# Side-chain replacements in a minibinder against tubulin-specific chaperone A

The target is tubulin-specific chaperone A from the fungal family Cunninghamellaceae, or possibly one domain of it. Its binding site is an extended, largely helical surface on which acidic and polar side chains lie among small hydrophobic patches. The binder is an 80-residue minibinder that meets this surface with its first and third helices.

Target sequence: MAPNTKQQIAQMHEQLVHIAQKCSQTAHSNYSADDIRQLQNKLSHIDEKYQEKVLHAQQNSNVDPYEVPGEAQIANELSIVHDAITSMLQNVD

Starting binder sequence: HPPPSKKQALIREIIQYNIGLARRLIKMIGGGVEEAKERLREVVREAREPGLSADELRALNRRFWAIVKELREIRIRRAQ

Predicted structure:
Amino acid sequence: MAPNTKQQIAQMHEQLVHIAQKCSQTAHSNYSADDIRQLQNKLSHIDEKYQEKVLHAQQNSNVDPYEVPGEAQIANELSIVHDAITSMLQNVD
Amino acid sequence: HPPPSKKQALIREIIQYNIGLARRLIKMIGGGVEEAKERLREVVREAREPGLSADELRALNRRFWAIVKELREIRIRRAQ
């Protein structure tokens, strides 16, 4: 049984906060391509879940994903984390 | 020629991820994104070139990600 949408959003937010913290810590270290790959894998997992949720809500004509609190925030947080990873790619050997 | 570096392989993996995201976003939005679709097709065409350097791959990845960000913004604003 899937958790309700509000709990799923809160879970994704917590995961994205964790990844953002790891991005910050990694960016201030002597990081490698493997470090970036680990961050990208974590982001991809959350983003896949977010995309599946959004697609499912859109297919259901009675549900507007933007009426669910936090979904726009999750999209923005995904973008911020991916921007960080993209920037880190600039400096990896 | 030497094999691709770990950096080149990683960037190509991220590029594939961004292509998939952009295509799914376009499908969810439906219409009004013809300019983004054109840009996506162009960058996909460029990314298929063999022998791209890490710098070239990074530049392509930034363009793919810019398309994804734009599509996400369009989707978010669609309901407002």
């Amino acid at each position: 049984m899937a958790p309700n949408t509000k709990q799923q959003i809160a879970q994704m937010h917590e995961q994205l906060v964790h990844i953002a913290q790891k991005c910050s810590q990694t960016a201030h270290s002597n990081y490698s391509a493997d470090d970036i790959r680990q961050l990208q894998n974590k982001l991809s997992h959350i983003d896949e879940k977010y995309q599946e949720k959004v697609l499912h809500a859109q297919q259901n004509s009675n549900v507007d994903p933007y009426e669910v609190p936090g979904e726009a925030q999750i999209a923005n947080e995904l973008s911020i984390v991916h921007d960080a990873i993209t920037s880190m790619l600039q400096n990896v050997d | 020629h030497p094999p691709p570096s770990k950096k080149q392989a990683l960037i190509r993996e991220i590029i594939q991820y961004n292509i998939g995201l952009a295509r799914r976003l376009i499908k969810m939005i439906g219409g009004g994104v013809e300019e983004a679709k054109e840009r996506l097709r162009e960058v996909v065409r460029e990314a298929r070139e063999p022998g791209l350097s890490a710098d070239e791959l990074r530049a392509l990845n930034r363009r793919f990600w810019a398309i994804v960000k734009e599509l996400r913004e369009i989707r978010i604003r669609r309901a407002q």

All structures and binding effects described here are computed, and none is measured. Each variant is compared with the parent sequence, meaning the best design up to that point.

## Trp65→Gln

Introduce Trp65→Gln and the result is a decline in predicted binding. In helix 3 of the parent sequence, tryptophan rests against target Ser79, His82 and Asp83 and hydrogen-bonds to Asp83. The variant has no reliable modelled pose, but glutamine probably cannot replace the ring's broad surface. Trp65 is retained.

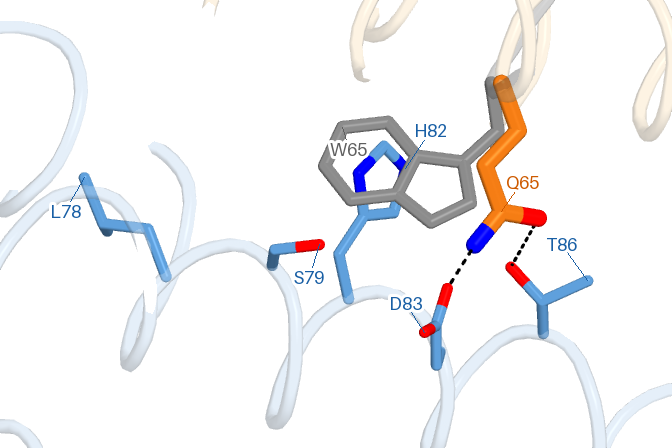
Trp65→Gln, with the old side chain in gray, the new one in orange and target residues, including Ser79, His82 and Asp83, in blue. Throughout, dashed lines are the polar contacts of just the one model drawn; the text follows the consensus of the predictions, so the two can differ.

## Arg72→Asn

In the Arg72→Asn variant, the predicted interaction with the target is weakened. This helix 3 arginine forms a salt bridge with target Asp47 and lies against Leu78. The variant's placement is uncertain, though a short, neutral asparagine seems ill suited to either role. Arg72 stays.

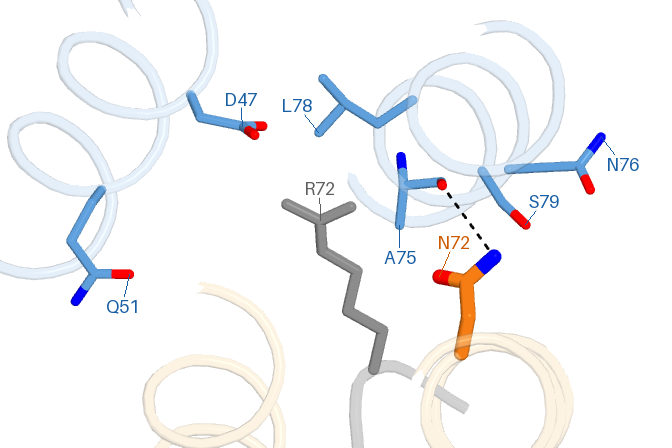
Arg72→Asn with target Asp47 and Leu78.

## Ile76→Arg

Were the binder to take on Ile76→Arg, the expected result would be weaker binding. Isoleucine, in helix 3, touches target Ala75, a small nonpolar residue that may accommodate a long, charged neighbor poorly. No dependable pose is available to confirm this, and the replacement is dropped.

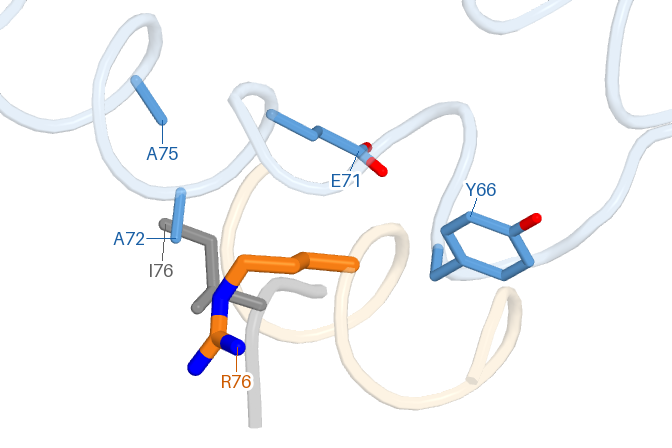
Ile76→Arg with target Glu71, Ala72 and Ala75.

## Tyr17→Phe

Once Tyr17→Phe is introduced, the design is predicted to bind more weakly. The helix 1 tyrosine lies against target Ser44, Asp47 and His82 and hydrogen-bonds to Asp47. The variant cannot be placed reliably, but a wholly nonpolar side chain may be unfavorable in these polar surroundings. The parent sequence stands.

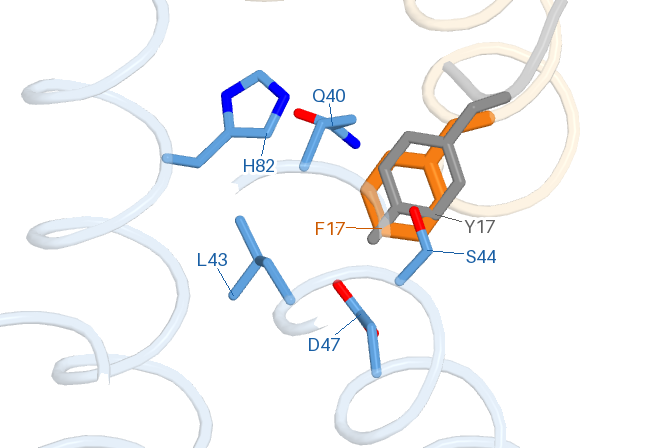
Tyr17→Phe with target Ser44, Asp47 and His82.

## Ile11→Val

Think of Ile11→Val as roughly neutral for predicted binding. Isoleucine in helix 1 only grazes target Leu89, whereas valine settles against it. The closer contact brings no evident benefit, and valine is not carried forward.

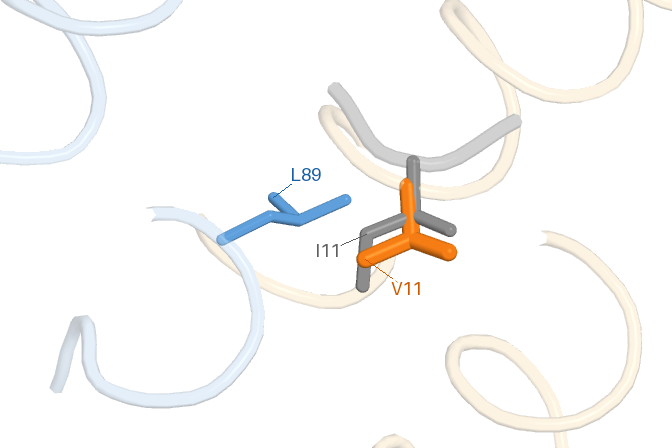
Ile11→Val with target Leu89.

## Arg75→Met

Introduce Arg75→Met and computed binding declines. The helix 3 arginine lies against target Tyr66, while the variant's position is unresolved. Methionine keeps much of the length, which suggests that the charged, hydrogen-bonding tip matters. Arginine is kept.

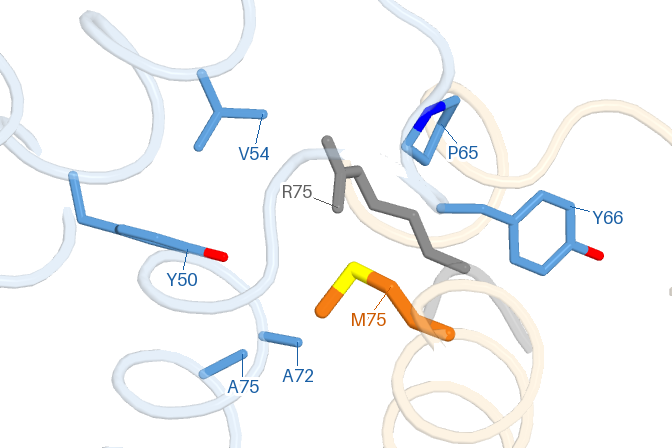
Arg75→Met with target Tyr50, Val54 and Tyr66.

## Leu10→Phe

In the Leu10→Phe variant, the modelled interaction is weakened. Leucine in helix 1 nestles among target Ala33, Ile36, Arg37 and Leu89. A rigid aromatic ring may be too bulky for this hollow, although no trustworthy pose shows it. Leu10 remains.

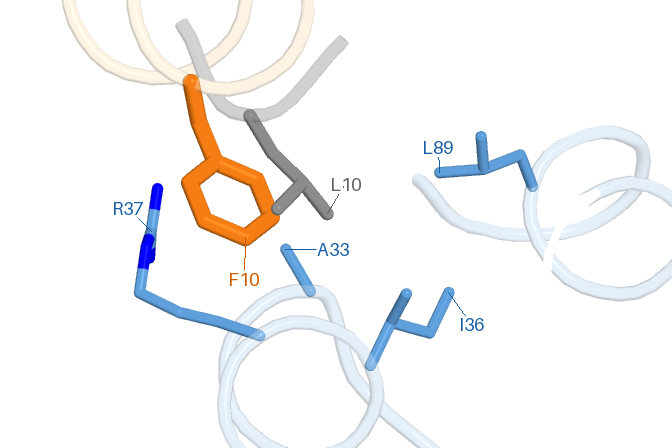
Leu10→Phe, laid onto the pose of the parent sequence, with target Ala33, Ile36, Arg37 and Leu89.

## Arg75→Ser

Were the binder to take on Arg75→Ser, predicted binding would fall. Serine is probably too short to reproduce arginine's contact with target Tyr66, though its geometry is uncertain. Taken with methionine, it suggests that neither length nor polarity alone suffices here. The parent sequence is unchanged.

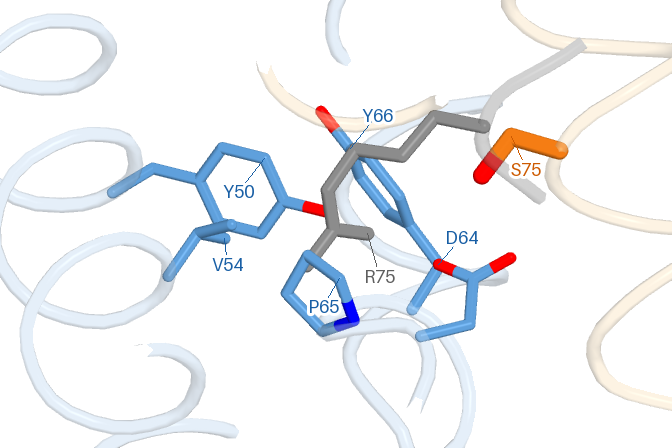
Arg75→Ser with target Tyr50, Val54 and Tyr66.

## Ala79→Glu

Once Ala79→Glu is introduced, the design is expected to be a weaker binder. Alanine, near the end of helix 3, sits against target Tyr66. The variant yields no convincing pose; a larger, negative side chain may fit poorly beside that ring and the acidic target Asp64. Alanine stays.

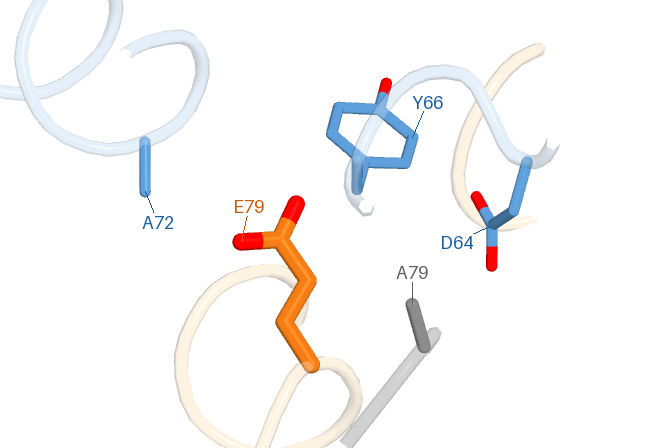
Ala79→Glu with target Asp64, Tyr66 and Ala72.

## Ile14→His

Think of Ile14→His as a downgrade to predicted binding. Isoleucine in helix 1 contacts target Gln40 and Leu89. The new contacts cannot be assigned, but a flat, polar imidazole plausibly matches the leucine less well than an aliphatic side chain does. Ile14 is retained.

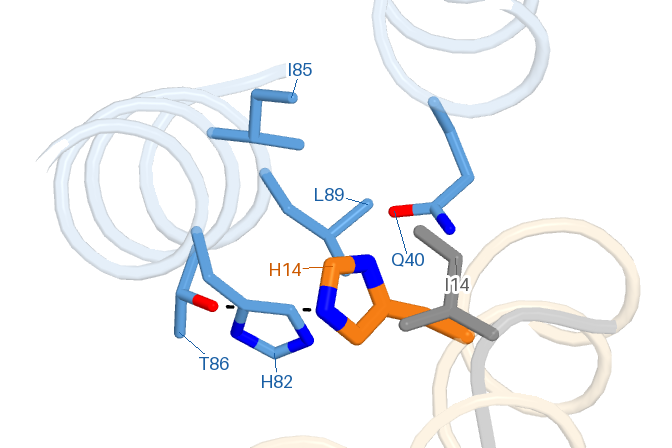
Ile14→His with target Gln40, His82 and Leu89.

## Ile76→Val

Introduce Ile76→Val and there is essentially no shift in predicted binding. The position trades target Ala75 for Tyr66. Binder Gln80 also reaches that tyrosine, while binder Arg72 loses target Leu78. These gains and losses may cancel, and the parent sequence keeps isoleucine.

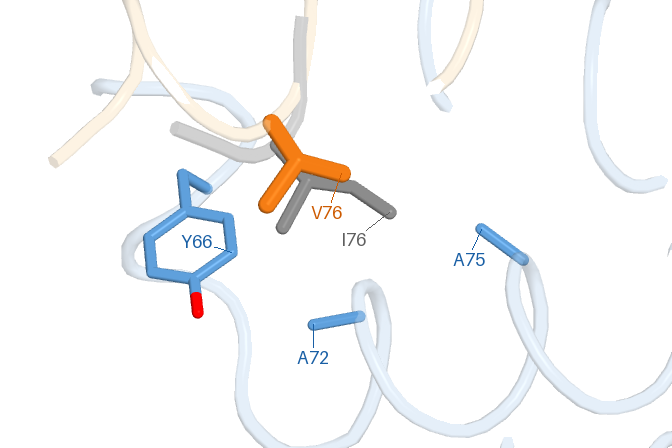
Ile76→Val with target Tyr66, Ala72 and Ala75.

## Arg58→Met

In the Arg58→Met variant, the predicted interaction is greatly strengthened. Both side chains reach from helix 3 to target Leu89 and Gln90, but methionine probably suits the leucine better because it brings no charge to a nonpolar contact. Elsewhere, binder Lys7 gains a hydrogen bond to the backbone of target Gln90, while binder Tyr17 and Trp65 lose their packing against target His82 and Asp83, respectively. This variant becomes the parent sequence.

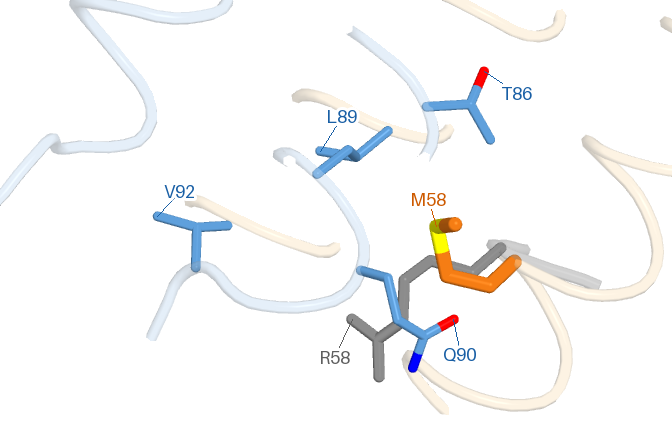
Arg58→Met with target Leu89 and Gln90.

## Tyr17→Lys

Were the binder to take on Tyr17→Lys, the expected result would be improved binding. Tyrosine's contact with target Ser44 and hydrogen bond to Asp47 disappear, and lysine only brushes target Asn41. Binder Leu21 exchanges packing against target Gln51 for a backbone hydrogen bond to it. These contacts do not readily explain the gain, but lysine, unlike phenylalanine, may complement the acidic surface nearby. Lys17 joins Met58 in the parent sequence.

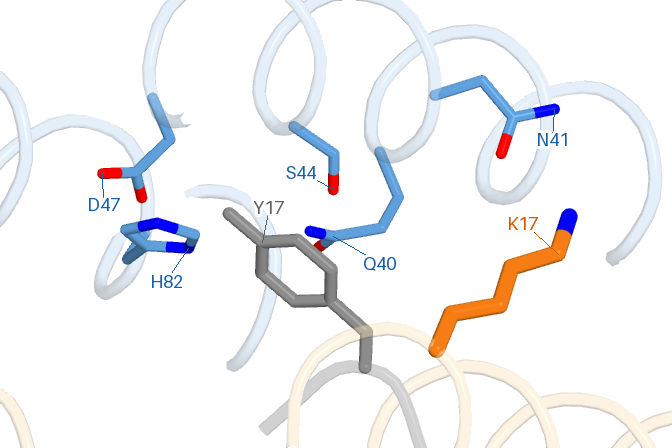
Tyr17→Lys with target Asn41, Ser44 and Asp47.

## Ile76→Val alongside Lys17 and Met58

Once Ile76→Val is introduced into this parent sequence, the design is predicted to bind far more weakly. Isoleucine here contacts target Glu71 and Ala72, whereas valine keeps only Ala72. Binder Lys17 gains a hydrogen bond to target Asn41, and binder Lys69 a salt bridge with target Asp83, so the contacts leave the size of the loss unexplained. The same replacement was neutral earlier, showing that its effect depends on the surrounding sequence. Ile76 stays.

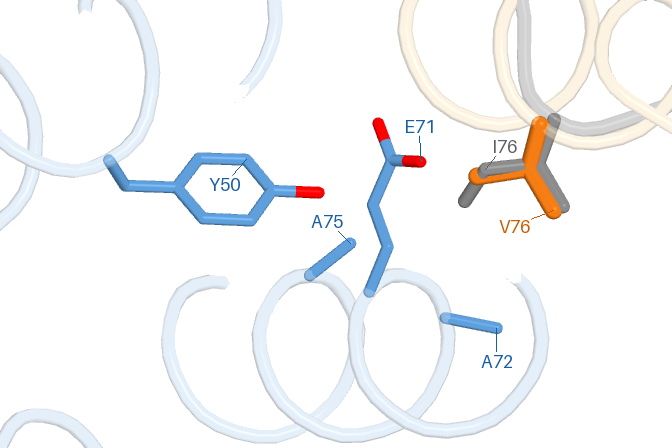
Ile76→Val with target Glu71 and Ala72.

## Asn18→Asp

Think of Asn18→Asp as a downgrade to modelled binding. The hydrogen bond from this helix 1 position moves from target Ser44 to Gln40. Binder Lys17 also gains a hydrogen bond to target Asn41, and binder Leu21 meets target Glu48. Added negative charge facing an acidic helix may outweigh these contacts, and asparagine is kept.

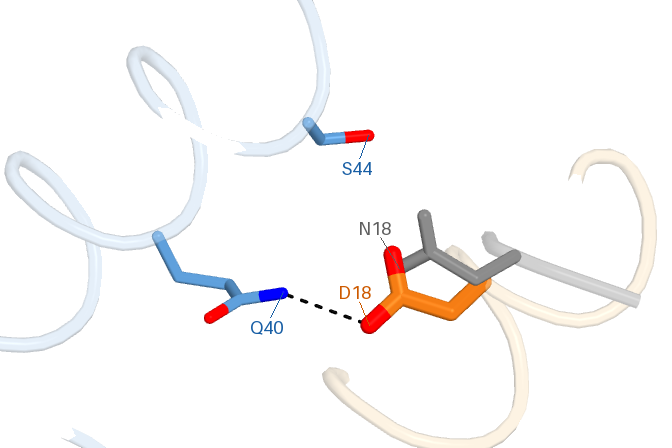
Asn18→Asp with target Gln40 and Ser44.

## Arg72→Phe

Introduce Arg72→Phe and predicted binding declines sharply. In this parent sequence, arginine pairs with target Asp47 and rests against Tyr50. The variant lacks a reliable pose, but the losses with both asparagine and phenylalanine point to the salt bridge as important. Arg72 remains.

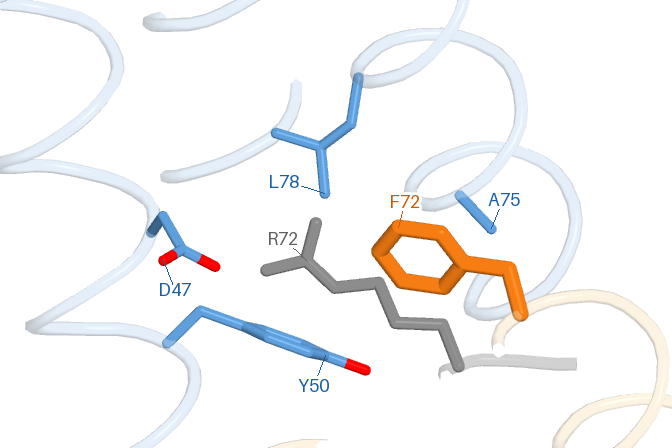
Arg72→Phe with target Asp47 and Tyr50.

## Leu25→Glu

In the Leu25→Glu variant, the computed interaction is strengthened. Leucine in helix 1 scarcely reaches target Gln51, whereas glutamate hydrogen-bonds to it, plausibly a better match for an amide. Binder Lys17, Arg24 and Trp65 gain packing against target Ser44, Gln51 and Ser79, respectively. Binder Glu13 loses its packing against target Arg37, and binder Asn18 its hydrogen bond to target Ser44. Glu25 is carried forward.

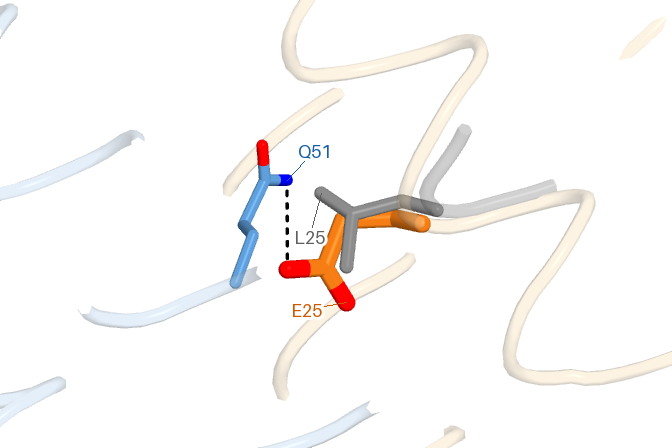
Leu25→Glu with target Gln51.

## Tyr17→Lys, Leu25→Glu and Arg58→Met together

The best design carries these three replacements. It is predicted to bind far better than the starting sequence, and its interface is modelled with confidence.

Final binder sequence: HPPPSKKQALIREIIQKNIGLARREIKMIGGGVEEAKERLREVVREAREPGLSADELMALNRRFWAIVKELREIRIRRAQ

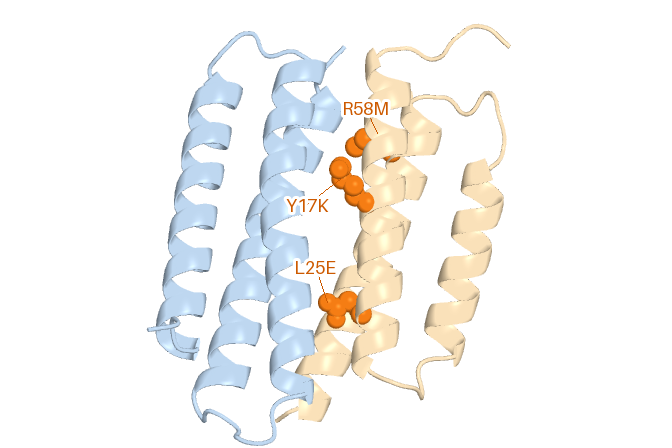
The final complex, with the target in pale blue, the binder in pale orange and binder Lys17, Glu25 and Met58 as orange spheres.

Around target Leu89, the predictions favor nonpolar, nonaromatic side chains: binder Leu10, Ile14 and especially Met58. Near the middle of the site they favor the broad ring of binder Trp65 against target Ser79 and His82, and positive charge at binder Arg72 and Lys17, the former paired with target Asp47. Further along, they favor a hydrogen-bond partner for target Gln51 at binder position 25, a full-sized isoleucine at 76 and a small alanine at 79. Binder Arg75 is also preferred, and in the final model it hydrogen-bonds to target Tyr50 and forms a salt bridge with target Glu71.

On the binder, the predictions disfavor phenylalanine at 10 or 17, histidine at 14, acidic residues at 18 or 79, arginine at 76, and giving up Trp65, Arg72 or Arg75. They also caution against assuming that a replacement tolerated in one sequence, such as valine at 76, will be tolerated in another.